User: How does this minibinder sit on its target, an MRH domain of the human cation-independent mannose-6-phosphate receptor?

Target: KTCSLSGEQQDVSIDLTPLAQSGGSSYISDGKEYLFYLNVCGETEIQFCNKKQAAVCQVKKSDTSQVKAAGRYHNQTLRYSDGDLTLIYFGGDECSSGFQRMSVINFECNKTAGNDGKGTPVFTGEVDCTYFFTWDTEYACVK

Starting binder: NEIKELIHLYVVILFLKGIKKLPESVEEFKESFKSFLKDIGFSKSEQEEYLDLVLKNYDEMKEIMKESFKKNQ

Here is the predicted structure of the unmutated complex.
């Protein structure tokens, strides 16, 4: 499932549905030259990102007409192992290198996360149009 | 496709870890690639499954790794 994990070889249950944003709302991560708009369980619905089908949408701060899909909702994998919950969005807009943009989100369990327990994704770096984020949230805590 | 994107991500992760050269043998690659898959949450059975797929197309995957590695220099 794109939004929850159950029935894995581990006895865990994780549901990211409470993190989903709709109605034109999105999480925002601040990068050096870019803003990143993110969603889980759906595409980013921010007007800048319209028609990109992106789960992670990259917008240049100095020129908001420069918008790239940094990973598409329909090209994803959500996996859990040894306390590490990783969401990868593949299949973004082509980078100058010829490879497609992708985003890697590392979730961490945080039972006291802000934003009503949801936390917020934090951009941590980029290599060759692969974008990395950490996201502390109570919804990454396994039972 | 997913396999090619995972191979590119593997090379990106090598670069982030400060590793400045690709595996020199298939044996070194196997160990390194499975470790990468584990780090991004793949189960042991998934690691073996994806490794098998990569090895069936190893010549192509090596070219993708070299292209990705060159772009990160």
């Amino acid at each position: 499932k794109t939004c929850s994990l159950s029935g894995e070889q581990q006895d865990v249950s994780i549901d990211l549905t409470p993190l989903a944003q709709s109605g034109g709302s999105s999480y925002i991560s601040d990068g050096k030259e870019y803003l990143f708009y993110l969603n889980v369980c759906g595409e980013t619905e921010i007007q800048f990102c319209n028609k990109k089908q992106a789960a992670v949408c990259q917008v240049k701060k100095s020129d908001t007409s420069q918008v790239k899909a940094a990973g598409r909702y329909h090209n994803q994998t959500l996996r859990y192992s040894d306390g590490d919950l990783t969401l990868i969005y593949f299949g973004g807009d082509e980078c100058s290198s010829g490879f497609q943009r992708m985003s890697v989100i590392n979730f961490e369990c945080n039972k006291t996360a802000g934003n009503d327990g949801k936390g917020t994704p934090v951009f941590t770096g980029e290599v060759d149009c692969t974008y990395f984020f950490t996201w502390d949230t109570e919804y990454a805590c396994v039972k | 496709n997913e396999i090619k994107e995972l191979i590119h991500l593997y090379v990106v992760i090598l670069f982030l870890k400060g590793i400045k050269k690709l595996p020199e043998s298939v044996e070194e690659f196997k160990e390194s690639f499975k470790s990468f898959l584990k780090d991004i949450g793949f189960s042991k059975s998934e690691q073996e499954e994806y490794l098998d797929l990569v090895l069936k197309n190893y010549d192509e995957m090596k070219e993708i790794m070299k292209e990705s590695f060159k772009k990160n220099q």

Advisor: Every structure and outcome here is computed, with no binding measured. Binder helix 1 lies across the target's strands, pressing Leu9, Val12, Ile13, Phe15 and Leu16 against a hydrophobic patch that includes target Met102, Val104, Val127 and Phe132. Helix 4 covers target Phe99, while binder Glu46 forms a salt bridge with target Arg79.

User: What happens in binder helix 1 with phenylalanine in place of His8 and methionine in place of Leu9?

Advisor: The pair scores far below the start. His8 originally hydrogen-bonds to target Asp128, which phenylalanine's ring cannot do, and Leu9 rests on target Met102 and Val104. The mutant cannot be placed reliably, so the cause stays uncertain.

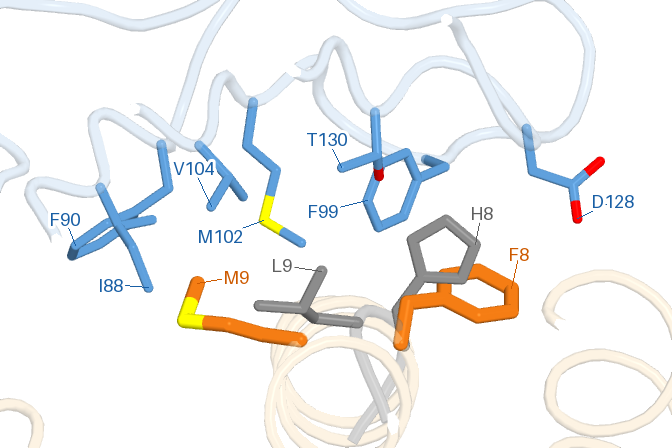
Phe8 and Met9 near target Met102, Val104 and Asp128, with old side chains gray, new ones orange and target residues blue. Only one of the repeated predictions is pictured each time, with dashes for its possible hydrogen bonds; a bond that most other predictions lack is treated as absent in the text.

User: And lysine in place of Glu67, with isoleucine in place of Asn72, in helix 4?

Advisor: This outperforms the start in silico and becomes the parent, the design that mutations build on. Asn72 only grazes the target, whereas Ile72 settles against target Val127, plausibly extending the hydrophobic interface. Position 67 touches target Phe99 either way. Neither mutation is tested alone.

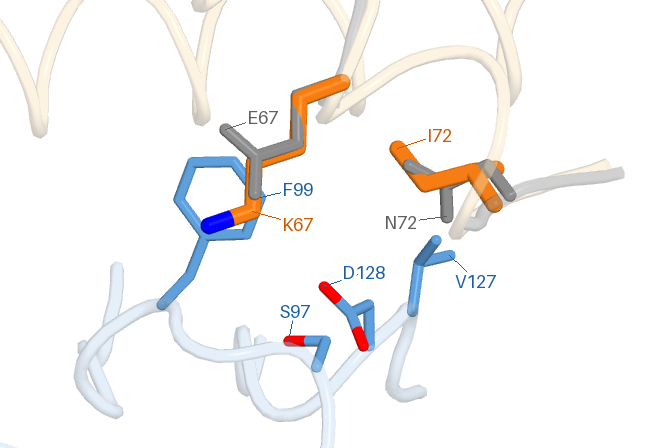
Ile72 and Lys67 with target Phe99 and Val127.

User: What about glutamate in place of His8, threonine in place of Val12, phenylalanine in place of Ile64 and histidine in place of Lys71?

Advisor: They are predicted to be very harmful. The binder shifts: position 8 trades target Asp128 for Gln100, and position 12 leaves target Val127, Thr130 and Phe132 for Met102. Binder Phe64 and His71 both meet target Phe99. Charge repulsion and added polarity in the hydrophobic patch may contribute.

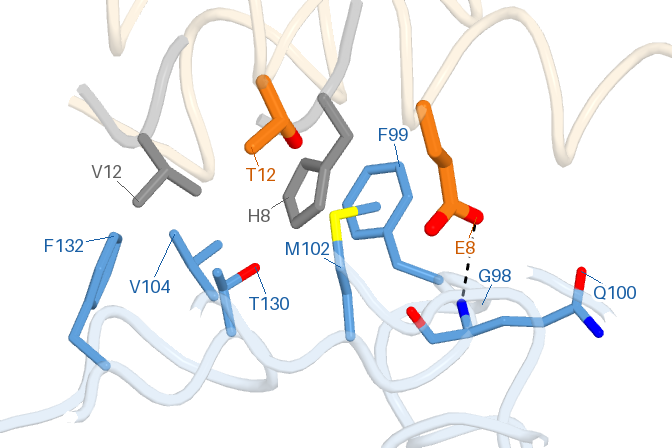
Glu8 and Thr12 with target Gln100, Met102 and Phe132.

User: Arginine in place of His8, and tyrosine in place of Phe42 in a binder loop?

Advisor: The variant scores below the parent. It docks differently, with Arg8 hydrogen-bonding to target Gln100, Asp128 and Thr130, while position 42 loses its hold on target Arg79. New hydrogen bonds evidently guarantee no gain.

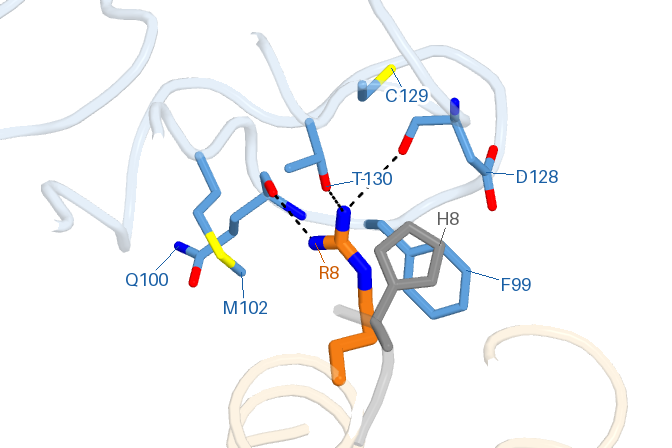
Arg8 among target Gln100, Asp128 and Thr130.

User: How about aspartate in place of Glu5, arginine in place of His8, valine in place of Ile64 and glutamate in place of Lys71?

Advisor: This round ties with the parent, which stays. The shorter Asp5 loses a hydrogen bond to the backbone of target Gly91, and Val64 lets go of target Phe99. Arg8 reaches target Met102 and Glu71 reaches target Phe99, perhaps compensating.

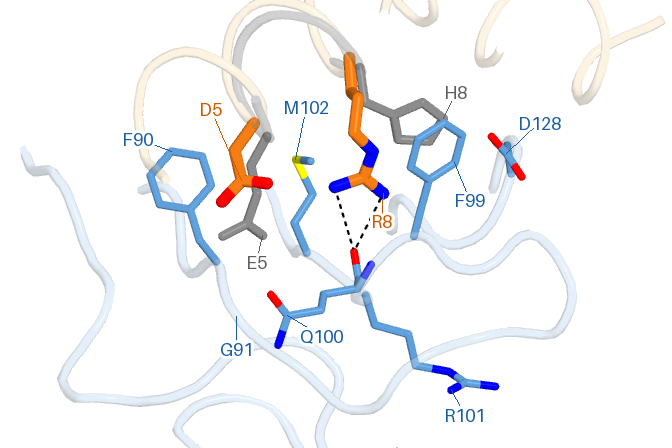
Arg8 and Asp5 with target Gly91, Phe99 and Met102.

User: Lysine in place of Leu16, serine in place of Asp39 and glutamate in place of Lys71?

Advisor: Together they are predicted to be helpful, and all carry forward. Lys16 keeps leucine's contacts with target Val127 and Phe132, presumably through its hydrocarbon stem. Ser39, in helix 2, still skims target Thr86, and Glu71 still meets target Ser97. The benefit may be indirect, since target Arg79 gains a salt bridge with binder Glu2 and a hydrogen bond with binder Tyr50.

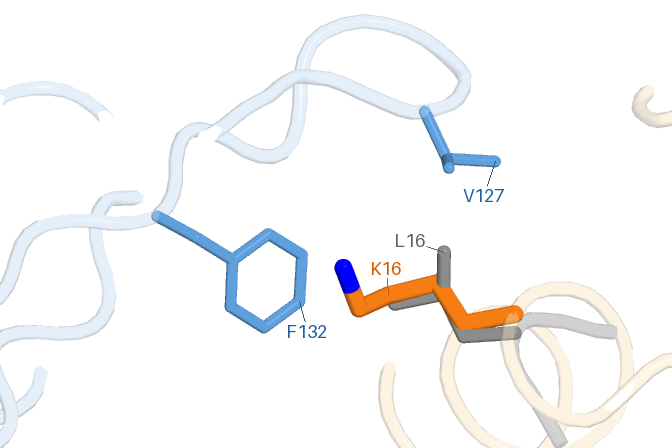
Lys16 beside target Val127 and Phe132.

User: What comes of proline in place of Lys4, glutamate in place of both Tyr50 and Lys56, and lysine in place of Glu63?

Advisor: The result scores slightly above the parent and replaces it. None of the new residues consistently touches the target, and both recently gained links to target Arg79 vanish. The contacts do not explain this small gain.

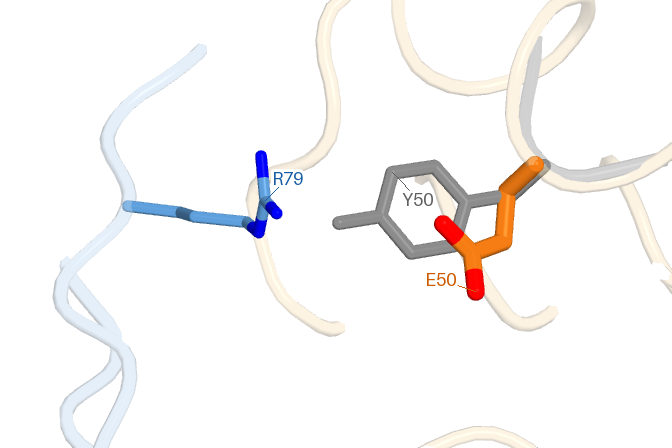
Glu50 and target Arg79.

User: Threonine in place of both Ser39 and Ser43, tryptophan in place of Phe42 and asparagine in place of Ile64?

Advisor: These are predicted to be harmless, but are not kept. Trp42 preserves aromatic contact with target Arg79, Thr43 meets target Gln10, and Asn64 leaves target Phe99. Binder His8 also loses its bond to target Asp128, suggesting that bond is not essential.

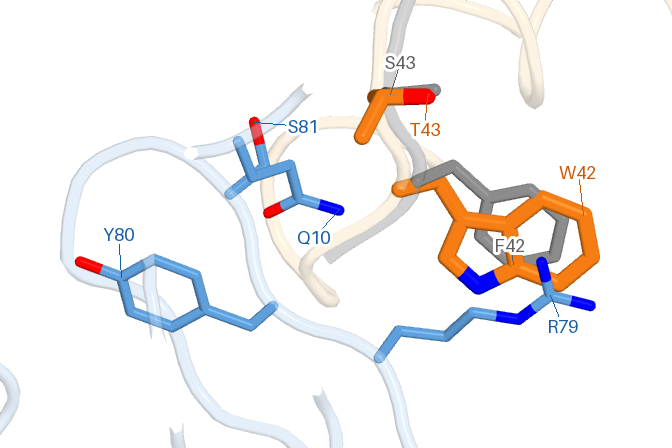
Thr43 and Trp42 with target Gln10 and Arg79.

User: And arginine in place of His8, aspartate in place of Ser39, glutamate in place of Lys63 and lysine in place of Glu71?

Advisor: They score level with the parent, which remains. Arg8 again bonds to target Gln100, Asp128 and Thr130, and Lys71 to the backbone of target Ser97. Losses elsewhere, including binder Ile40's contact with target Ile88, may offset this.

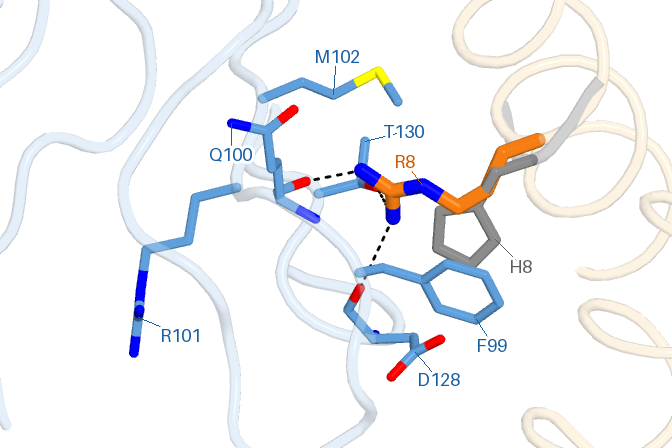
Arg8 with target Phe99, Gln100, Asp128 and Thr130.

User: Phenylalanine in place of Leu6, lysine in place of Ser39 and tyrosine in place of Lys67?

Advisor: Little changes in silico, so the parent stands. Phe6 still lies on target Phe90, Lys39 stays peripheral, and Tyr67 keeps the contacts with target Ser97 and Phe99. These sites seem accommodating.

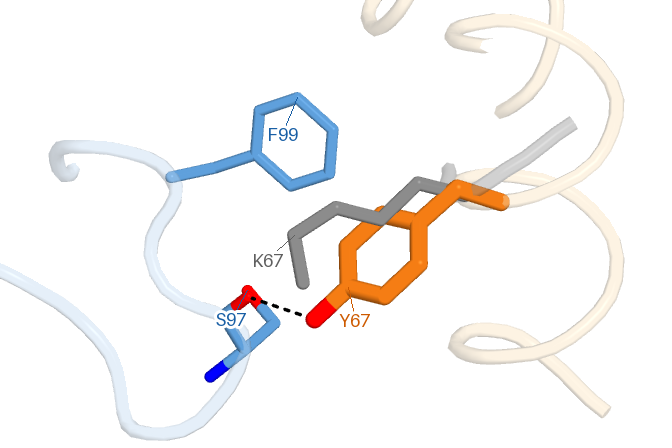
Tyr67 beside target Ser97 and Phe99.

User: What about phenylalanine in place of Glu5, alanine in place of Lys16, glutamate in place of Lys67 and asparagine in place of Ser68?

Advisor: This set badly underperforms the parent in silico. Phe5 forfeits the bond to target Gly91, Ala16 seems too short to cover target Val127 and Phe132, and Glu67 disengages, although Asn68 stays on target Phe99. Binder Glu71 also approaches target Asp128, so repulsion may compound the lost packing.

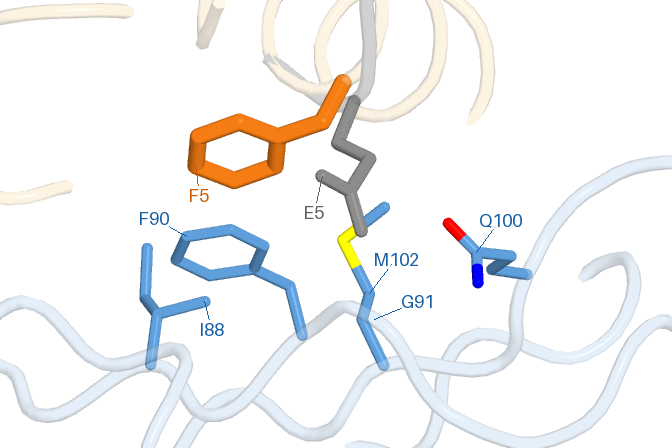
Phe5 with target Phe90, Gly91 and Met102.

User: Phenylalanine in place of Glu5 again, with arginine in place of His8 and aspartate in place of Ser39?

Advisor: The combination is predicted to be harmful. Phe5 spreads over target Ile88, Phe90 and Met102, and Arg8 forms a salt bridge with target Asp128. However, Asp39 nears the similarly charged target Asp84, and binder Ile64 and Lys67 lift off target Phe99, possibly outweighing those gains.

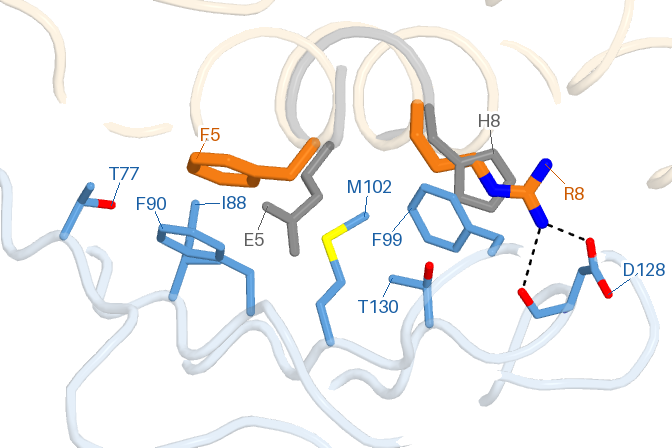
Arg8 and Phe5 with target Ile88, Phe90 and Asp128.

User: Tyrosine in place of Phe42 and methionine in place of Lys67?

Advisor: The pair scores about the same, leaving the parent in place. Tyr42 retains contact with target Arg79 and adds a hydrogen bond to it, while Met67 loses the bond to target Ser97 and only brushes target Phe99.

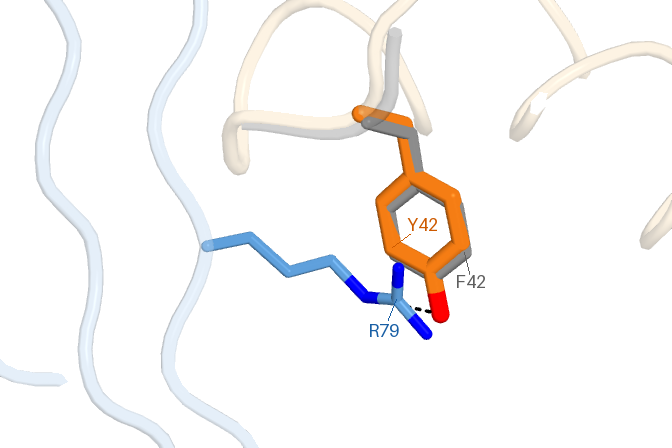
Tyr42 and target Arg79.

User: Valine in place of Ile7 and aspartate in place of Glu48, in helices 1 and 3?

Advisor: This round is neutral in silico and is not adopted. Both mutations are conservative, and neither position holds a target contact before or after.

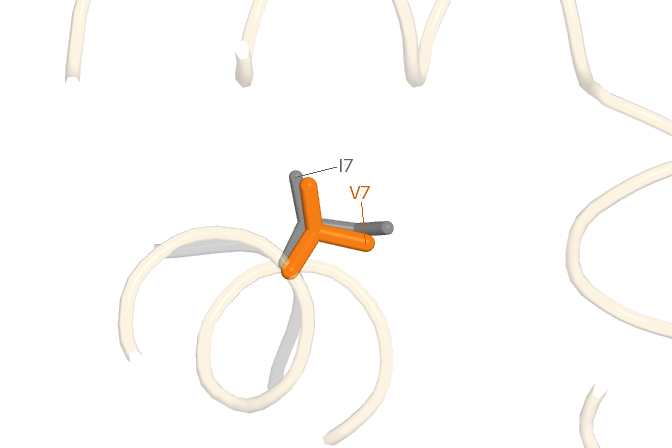
Val7, with no target residue near enough to draw.

User: Tryptophan in place of Ser68 and tyrosine in place of Ile72?

Advisor: These score far below the parent. Position 68 moves from target Phe99 to Ser97, and position 72 abandons target Val127 to hydrogen-bond with target Asp128. Binder Glu5 and Leu9 also lose contacts, suggesting that the bulky rings unseat helix 1.

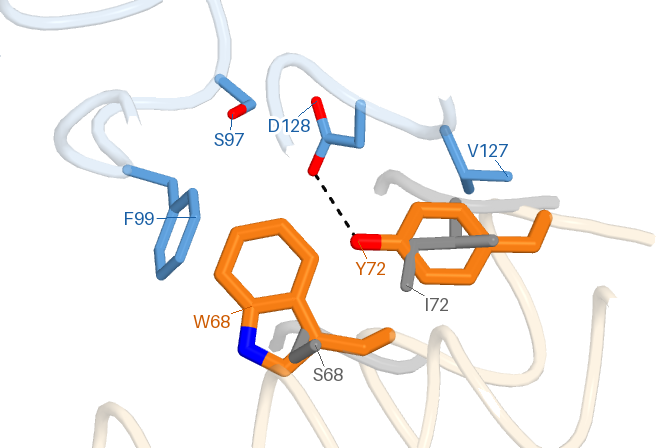
Tyr72 and Trp68 with target Ser97, Phe99, Val127 and Asp128.

User: Which design leads overall?

Advisor: The design from round seven, which scores far above the start and has a confidently predicted interface: NEIPELIHLYVVILFKKGIKKLPESVEEFKESFKSFLKSIGFSKSEQEEELDLVLENYDEMKKIMKKSFKEIQ

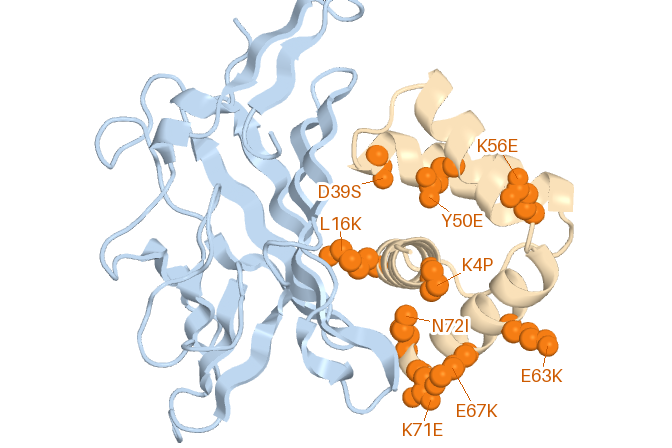
The whole complex, with the target pale blue, the binder pale orange and side chains changed from the start as orange spheres.

User: What does this target want from a binder?

Advisor: The predictions favor a hydrophobic face on helix 1, with Leu9, Val12, Ile13, Phe15 and a long side chain at 16 covering target Met102, Val104, Val127 and Phe132. Alongside, binder Glu5 and His8 hydrogen-bond to target Gly91 and Asp128; variants with arginine at 8 at best tie. Helix 4 fares best with small Ser68 on target Phe99 and aliphatic Ile72 on target Val127, while target Arg79 suits an aromatic at binder position 42 and an acid at 46.

Because the mutations come in groups, individual blame is tentative. Still, the predictions favor avoiding phenylalanine at binder position 5, phenylalanine or glutamate at 8, polarity at 12, a very short side chain at 16, paired bulky rings at 68 and 72, and acids crowding target Asp84 or Asp128.